User: On elongation factor 1-beta from a Thermoproteota archaeon, one phenylalanine on a strand catches my eye, because a starting nanobody gathers several residues around it. Here are the two chains.
Target: MGKVIVVAKVLPSDLSINLENLYQEVKSNLPENIELKGYKIEPVAFGLNSLKLFFAIPDNLEGGTSKIEEFLMKIKGIEQVEIEFISLL
Starting nanobody: QVQLVESGGGLVQAGGSLRLSCAASGSISSIALRGWYRQAPGKQRELVAVITLGLVPYYADSVEGRSTISSDNAKNTVYLQLSSLKPEDTAVYYCNAKWSGPGSPRGSTRYWGQGTQVTVSS

Predicted complex (target, then binder):
Amino acid sequence: MGKVIVVAKVLPSDLSINLENLYQEVKSNLPENIELKGYKIEPVAFGLNSLKLFFAIPDNLEGGTSKIEEFLMKIKGIEQVEIEFISLL
Amino acid sequence: QVQLVESGGGLVQAGGSLRLSCAASGSISSIALRGWYRQAPGKQRELVAVITLGLVPYYADSVEGRSTISSDNAKNTVYLQLSSLKPEDTAVYYCNAKWSGPGSPRGSTRYWGQGTQVTVSS
């Protein structure tokens, strides 16, 4: 059974949201069979940073990357989710 | 195009360590994933370790705890430090890079090096 690396870019709903805390909220609420391997905070525009999340999922996970997107959109403080990179390992 | 050159392989005693290097040249912007696979005689090529965006490692179970992958972006080079080597680690180790273009997270090209032999004697 193979693994897929998924990089998701998350934009906060408010500039005051602490992205480190948002990462911890994601980590604490991970669905079954989705691993969170790391993160990075990057500037996107003046005053706005993004949170990049690095997931590993089974290549046969029902829903695939949509399960990641649906999960992230339920987290309070997340405004937008974009899948930036997908690679089967 | 991208060229990948591995180095650092060789003969080592069981329990020893090696550091493999993979230098990339050519058009290397937007390389999102770099890493190492290996192939032992009579076996399929298997994942060893990868690093995504030069930041986040992922290790195969067989080497987790015994390996460290890292990158030096200034030198366009990725390293794999292997320790506590076992005869089962004997293989040709291949550097790999996967490039991701803008607007298409699945649209990518995968590049392979020529391989470097690692032989672990008992």
């Amino acid at each position: 059974m193979g693994k897929v690396i998924v990089v998701a870019k998350v934009l906060p709903s408010d500039l005051s949201i602490n992205l480190e805390n948002l990462y911890q909220e994601v980590k604490s609420n991970l669905p079954e069979n989705i691993e969170l391997k790391g993160y990075k905070i990057e500037p996107v525009a003046f005053g706005l940073n993004s949170l990049k999340l690095f997931f590993a999922i089974p290549d046969n996970l029902e829903g695939g990357t949509s399960k990641i997107e649906e999960f992230l959109m339920k987290i309070k403080g997340i405004e937008q989710v974009e899948i930036e990179f997908i690679s089967l390992l | 195009q991208v060229q990948l050159v591995e180095s650092g392989g060789g003969l080592v005693q069981a329990g020893g360590s090696l550091r493999l290097s993979c230098a990339a040249s050519g058009s290397i912007s937007s390389i999102a994933l770099r890493g190492w696979y290996r192939q032992a005689p009579g076996k399929q090529r298997e994942l060893v370790a990868v690093i995504t965006l030069g930041l986040v490692p992922y290790y195969a179970d067989s080497v987790e705890g015994r390996s460290t992958i890292s990158s030096d972006n200034a030198k366009n080079t990725v390293y794999l430090q292997l320790s506590s080597l076992k005869p089962e680690d004997t293989a040709v180790y291949y550097c790999n890079a996967k490039w991701s273009g803008p607007g298409s997270p699945r649209g990518s090209t995968r590049y392979w090096g020529q391989g470097t032999q690692v032989t672990v004697s008992s």
How does the binder meet that phenylalanine?

Expert: It is F85 of the target, and the nanobody's A32 and L33 (CDR1), T52 (CDR2) and S100 (CDR3) all pack against it. Nearby, T52, L53 and V56 lie on the target's F54, L55 on K40, and L47, V50 and Y58 on L89. In CDR3, K98 hydrogen-bonds to S87, P105 pairs backbone to backbone with I86, and R110 reaches the backbone of L88. Numbering simply runs along each chain. Both the structures and the effects on binding discussed here are computed, not measured in an experiment.

User: Trial 1 makes two replacements, L33W in CDR1 and L53I in CDR2. What happens?

Expert: Predicted binding is greatly reduced, so the starting design stays the baseline. L33 had packed on the target's F85 and L53 on F54, but with both changes the model no longer settles on a reliable placement. Tryptophan is much bulkier than leucine and may not fit at 33, though the pair was not tested separately.

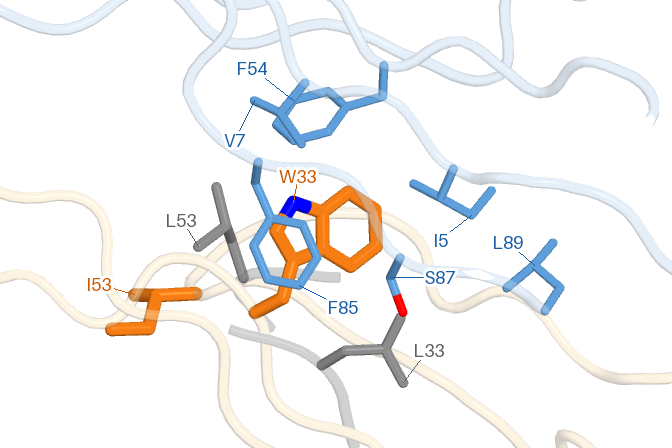
L33W and L53I near the target's I5, F54, F85 and L89, with old side chains gray, new ones orange and target residues blue. The close-ups each come from a single predicted structure, whose polar contacts are dashed; only those that persist from model to model count as bonds in the text.

User: Trial 2 pairs A32F in CDR1 with S100K in CDR3. How does it compare?

Expert: The calculation favors it, and the pair becomes the new baseline. F32 still packs on the target's F85, as A32 did. K100 keeps S100's contact with F85 and adds a side-chain hydrogen bond to the backbone of E84. Lysine's longer, polar side chain probably makes that extra reach possible, but the gain belongs to the pair.

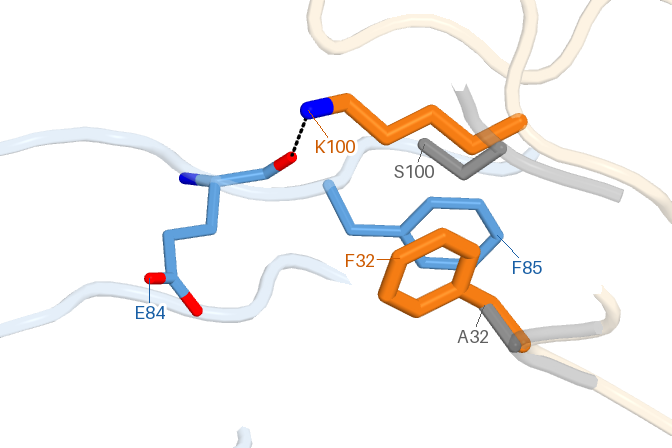
A32F and S100K beside the target's E84 and F85.

User: Trial 3 makes three replacements: F32A, which restores the original alanine, plus T52V and L53E in CDR2. Does the baseline hold?

Expert: No, the triple change is predicted to bind more tightly and replaces it. A32 still touches the target's F85. V52 keeps T52's contact with F54 and adds I5, a nonpolar match. E53 stays on F54 and forms a salt bridge with K52, although the like charges of E42 and E84 are also close. Opposite charge at K52 is a likely benefit, but no single replacement can claim the result. Elsewhere, K100 loses its packing on F85, while Y58 gains a hydrogen bond to the backbone of the target's F55.

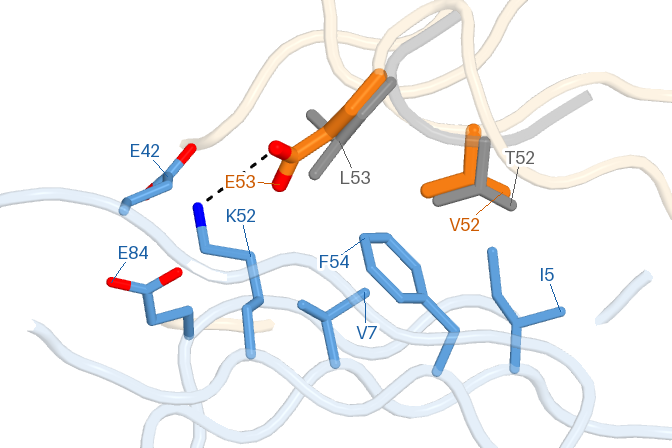
T52V and L53E among the target's I5, K52, F54 and E84.

User: Trial 4 combines L33I, E53L and L55F. What does the prediction say?

Expert: This combination is expected to hurt badly, and the baseline stays. L53 still packs on the target's F54 but gives up the salt bridge with K52. I33 trades I5 for L89 while keeping F85, and F55 holds the same K40 and F54 contacts as L55. The whole pose shifts as well. Losing the charge pairing at K52 may be part of the cost, but the three changes cannot be separated.

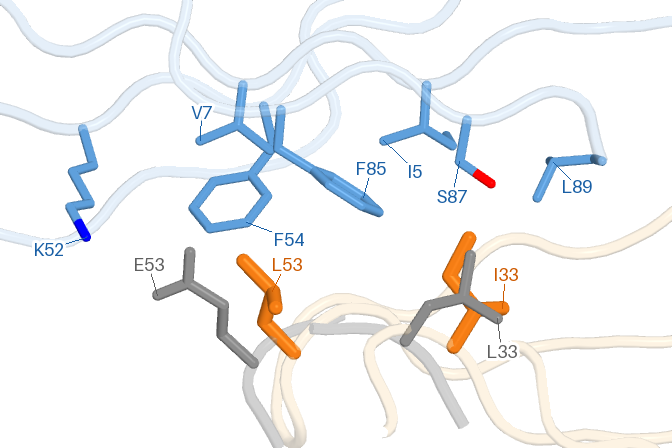
L33I and E53L near the target's I5, K52, F54, F85 and L89.

User: Trial 5 tries L33I again, this time with R110S in CDR3. And now?

Expert: It is strongly disfavored by the calculation, so nothing carries forward. I33 keeps L33's contacts with the target's I5 and F85. R110 had hydrogen-bonded to S87 and to the backbone of L88; S110 makes no lasting contact. Serine is probably too short to replace arginine there. The pose also moves, and E53 loses both K52 and F54, so the blame remains shared.

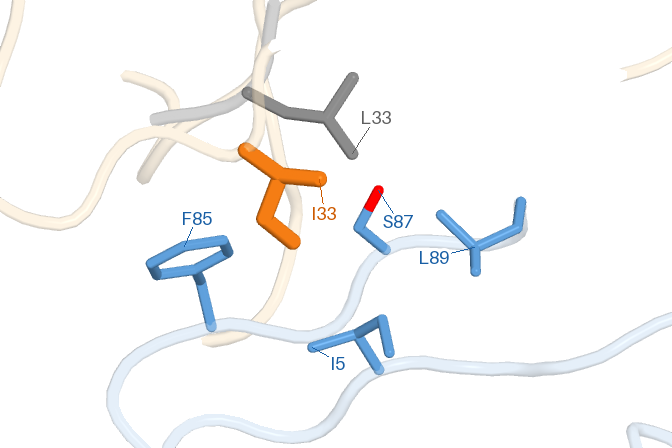
L33I beside the target's I5, F85, S87 and L89.

User: Trial 6 places polar side chains at three positions: L33S, L55R and P105R. What follows?

Expert: Predicted binding drops sharply, and the baseline is kept. The model finds no dependable pose for this variant. What is at stake is clear from the baseline: L33 on the target's I5 and F85, L55 on K40 and F54, and P105 along I83 to I86, with a backbone hydrogen bond to I86. Polar groups may suit these largely nonpolar contacts poorly, but which replacement matters most is unknown.

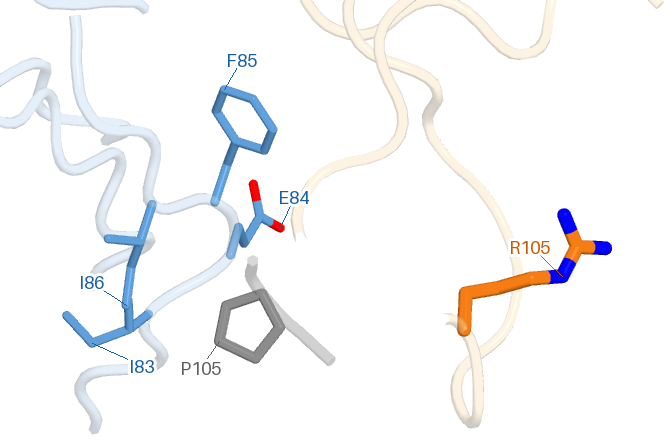
P105R laid onto the earlier design's pose, near the target's I83, E84, F85 and I86.

User: Trial 7 makes V56T in CDR2 and P105N in CDR3. Is that gentler?

Expert: Not by the prediction, which has the pair binding much more weakly; the baseline remains. Again no trustworthy pose emerges. V56 had packed on the target's K37 and F54, and P105 on I83, E84, F85 and I86. Threonine is close to valine in size, so added polarity is one possible problem at 56, but the two changes are not isolated.

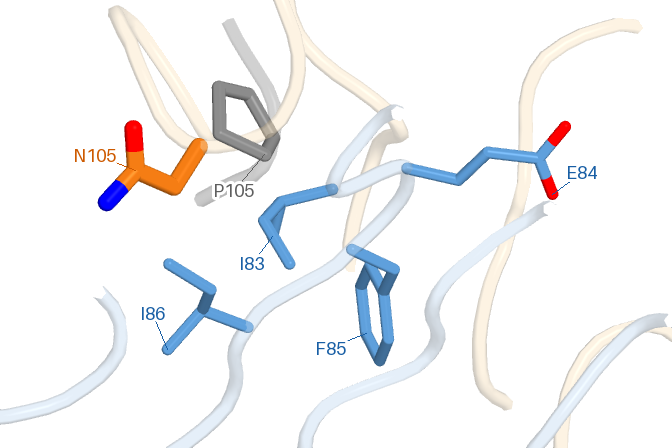
P105N beside the target's I83, E84, F85 and I86.

User: Trial 8 joins I28T in CDR1 with K98E in CDR3, a reversal of charge. What is the effect?

Expert: Predicted binding is improved, and both replacements enter the baseline. Residue 28 has no steady target contact before or after. E98 does what K98 did, packing on the target's F85 and hydrogen-bonding to S87. Around them, V50 regains L89, Y58 regains K3 and K100 regains its bond to the backbone of E84, while Y58 gives up the one to F55. The direct contacts of the two changed residues do not explain the gain.

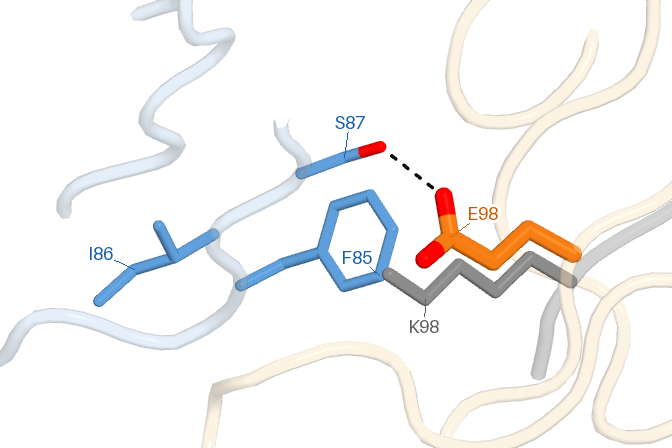
K98E near the target's F85, I86 and S87.

User: Trial 9 brings L55F in CDR2 together with K100Q and T109V in CDR3. Does the larger ring at 55 pay off?

Expert: The trio is predicted to bind far more weakly, so the baseline stands. F55 does spread over more of the target, touching V7, G38, Y39, K40, K52 and F54. Yet V52 loses both I5 and F54, perhaps displaced by the bulkier ring. Q100 keeps the hydrogen bond to the backbone of E84 but not the packing on F85, and residue 109 makes no steady contact either way.

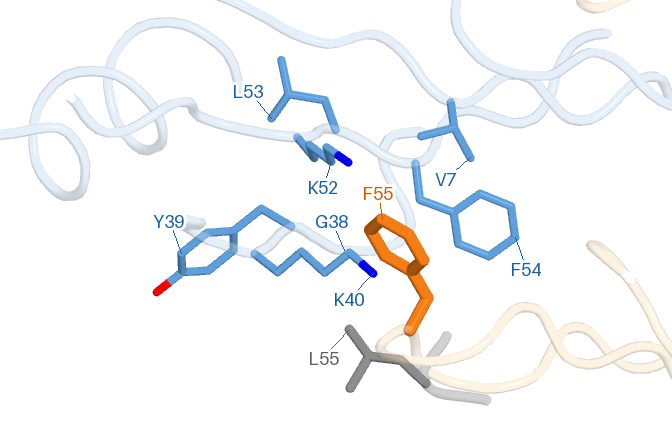
L55F among the target's V7, Y39, K40, K52 and F54.

User: Trial 10 tests V52M, L55E and P105W. Where does that land?

Expert: It is expected to hurt, and the baseline is unchanged. M52 keeps the target's I5 and F54. E55 gains a salt bridge with K40 but no longer packs on F54. W105 retains only I86, losing I83, E84, F85 and the backbone hydrogen bond; G107 loses its own backbone bond to I86 too. Tryptophan's bulk may disturb this close stretch, though the trial cannot prove it.

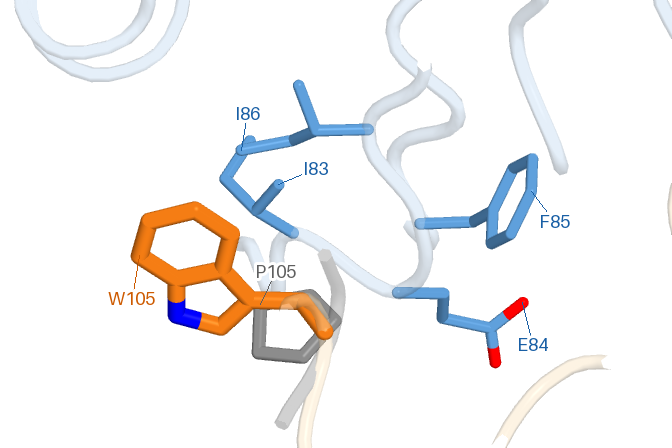
P105W near the target's I83, E84, F85 and I86.

User: Trial 11 uses S30G in CDR1 and R106Y in CDR3. Any difference?

Expert: Predicted binding is about unchanged, and the baseline is retained. Residue 30 has no steady target contact in either version, and Y106 packs on the target's I86 just as R106 did. Tyrosine's ring can supply nonpolar contact, which may be why the swap is tolerated. V52 gains F85, while K100 and G107 lose hydrogen bonds to the backbones of E84 and I86.

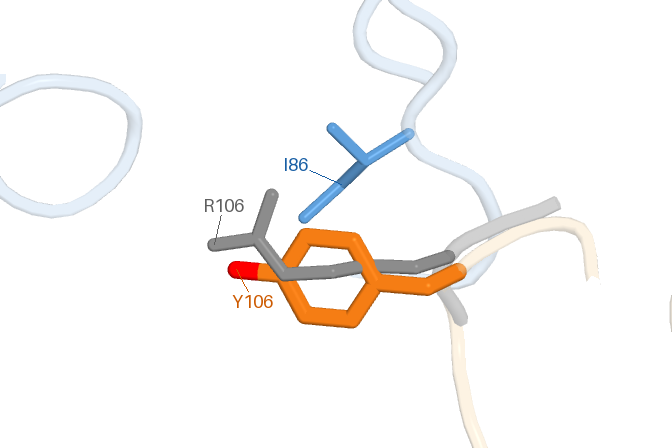
R106Y beside the target's I86.

User: Trial 12 replaces P57 in CDR2 and W99 in CDR3: P57T and W99G. What now?

Expert: This pair is favored by the calculation and becomes the baseline. The local contacts are slim: residue 57 only grazes the target's K37 before and after, W99 had no steady partner, and G99 just meets F85. Elsewhere, E53 adds a salt bridge with K40, but Y58 loses I5 and A56, and K100 loses its bond to the backbone of E84. These mixed changes leave the improvement unexplained.

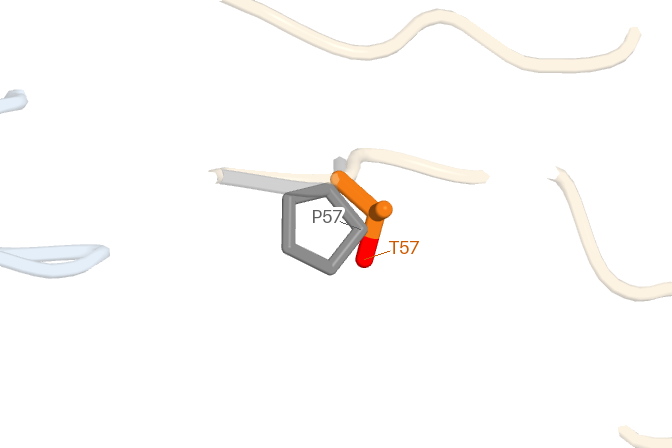
P57T, with no target residue close enough to be drawn.

User: Trial 13 pairs Y58P in CDR2 with R106K in CDR3. How does it fare?

Expert: Much worse in the prediction, so neither replacement is kept. Y58 had packed on the target's K3 and L89, and P58 has no steady contact. K106 stays on I86 but loses R106's hydrogen bond to T65. V56 also comes away from K37 and F54. Proline lacks tyrosine's large aromatic side chain, a probable reason for the lost contacts at 58.

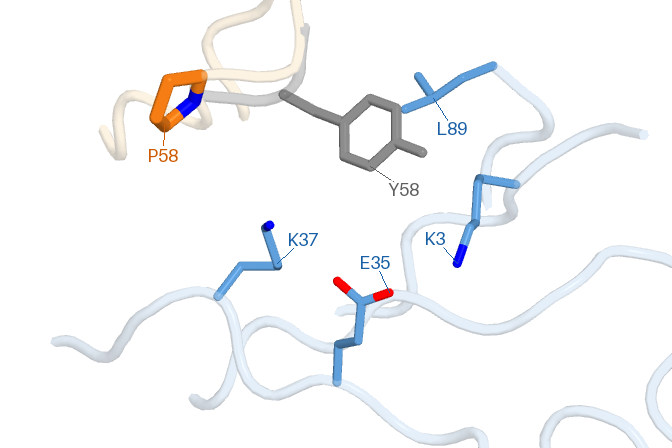
Y58P near the target's K3, E35, K37 and L89.

User: Trial 14 shortens the acid with E53D and adds G99R. Does either show?

Expert: Not in the outcome: the pair comes out level with the baseline, which stays. D53 keeps the salt bridge with the target's K52 and the contact with F54, but loses the one with K40. It also no longer sits close to the like charges of E42 and E84, so loss and relief may roughly cancel. R99 only grazes F85, as G99 did.

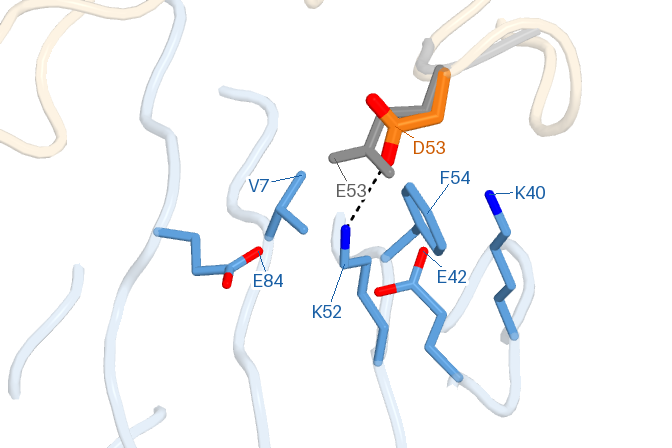
E53D among the target's K40, E42, K52, F54 and E84.

User: Trial 15 puts a proline in CDR2 with V50P, alongside G99K in CDR3. What is predicted?

Expert: A large loss of binding, leaving the baseline in place. P50 still packs on the target's L89, but Y58 loses that residue and V56 loses K37 and F54. K99 has no steady contact. Proline restricts the backbone, which may upset the rest of CDR2, although G99K could also contribute.

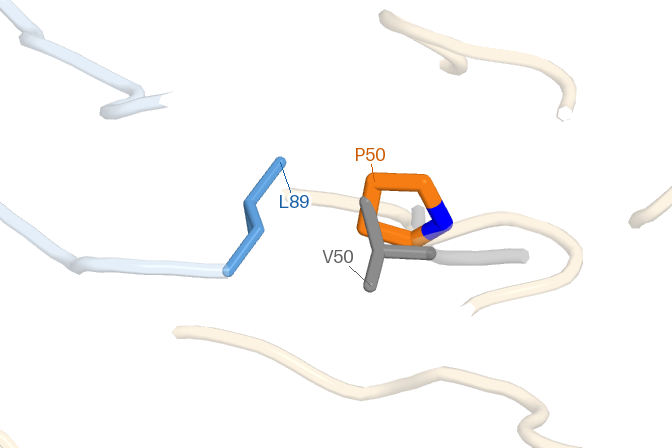
V50P beside the target's L89.

User: Trial 16 changes three CDR2 residues: L55Y, T57E and Y58F. What is the verdict?

Expert: The set is predicted to bind more weakly, so the baseline is kept. Y55 packs on the target's Y39, K40 and F54 and adds a hydrogen bond to the backbone of Y39. F58 keeps L89 and gains I5 and K37, but loses K3. E57 has no steady contact, and V52 loses I5. The contacts give no clear reason for the net loss.

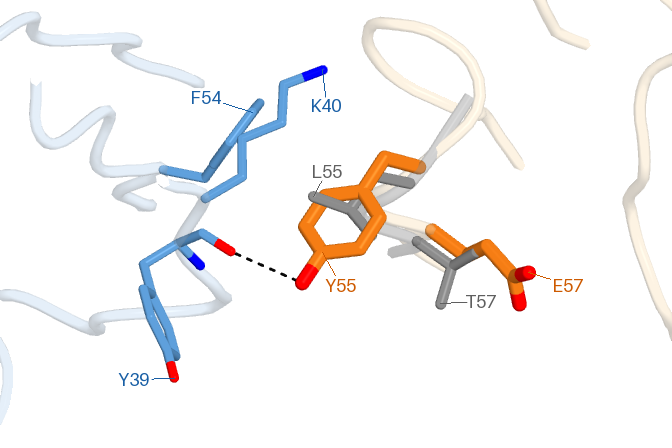
L55Y and T57E near the target's Y39, K40 and F54.

User: Which design finishes on top?

Expert: The one set in trial 12, predicted to bind far better than the start. It carries I28T, T52V, L53E, P57T, K98E, W99G and S100K, with the original A32 restored.
Final nanobody: QVQLVESGGGLVQAGGSLRLSCAASGSTSSIALRGWYRQAPGKQRELVAVIVEGLVTYYADSVEGRSTISSDNAKNTVYLQLSSLKPEDTAVYYCNAEGKGPGSPRGSTRYWGQGTQVTVSS

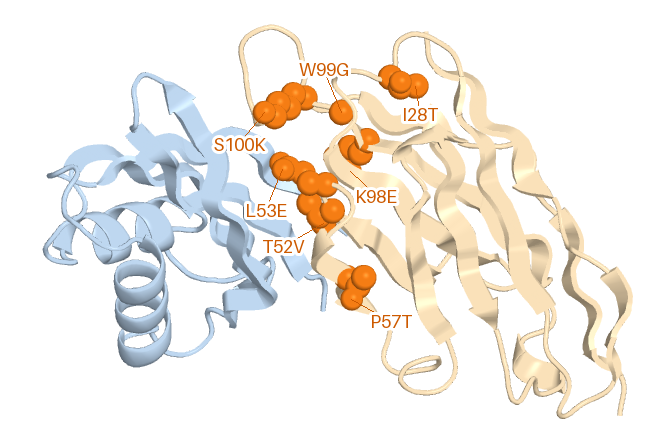
The whole final complex, target pale blue and binder pale orange, with side chains that differ from the start as orange spheres.

User: So what does this target want from a binder?

Expert: The predictions favor nonpolar side chains over the target's I5, F54, F85 and L89, with an acid beside its lysines. At 53, glutamate or aspartate can pair with K52, and glutamate also with K40; going back to leucine coincided with a large loss. V52 suits I5 and F54, and a small alanine is enough at 32.

L33, L55 and P105 are best left alone. Every replacement tried there, whether larger, polar or merely reshaped, fell in a losing trial, though always with companions. More contacts at 55 did not rescue binding. Keep V50, V56 and Y58 as well, and avoid proline at 50 or 58, with the same caution about paired changes.

In CDR3, E98 can hydrogen-bond to S87, K100 can pack on F85, and R110 can bond to the backbone of L88. Position 106 seems more forgiving, since tyrosine was tolerated there. Residues 28, 57 and 99 barely meet the target, so their part in the predicted gains remains unexplained.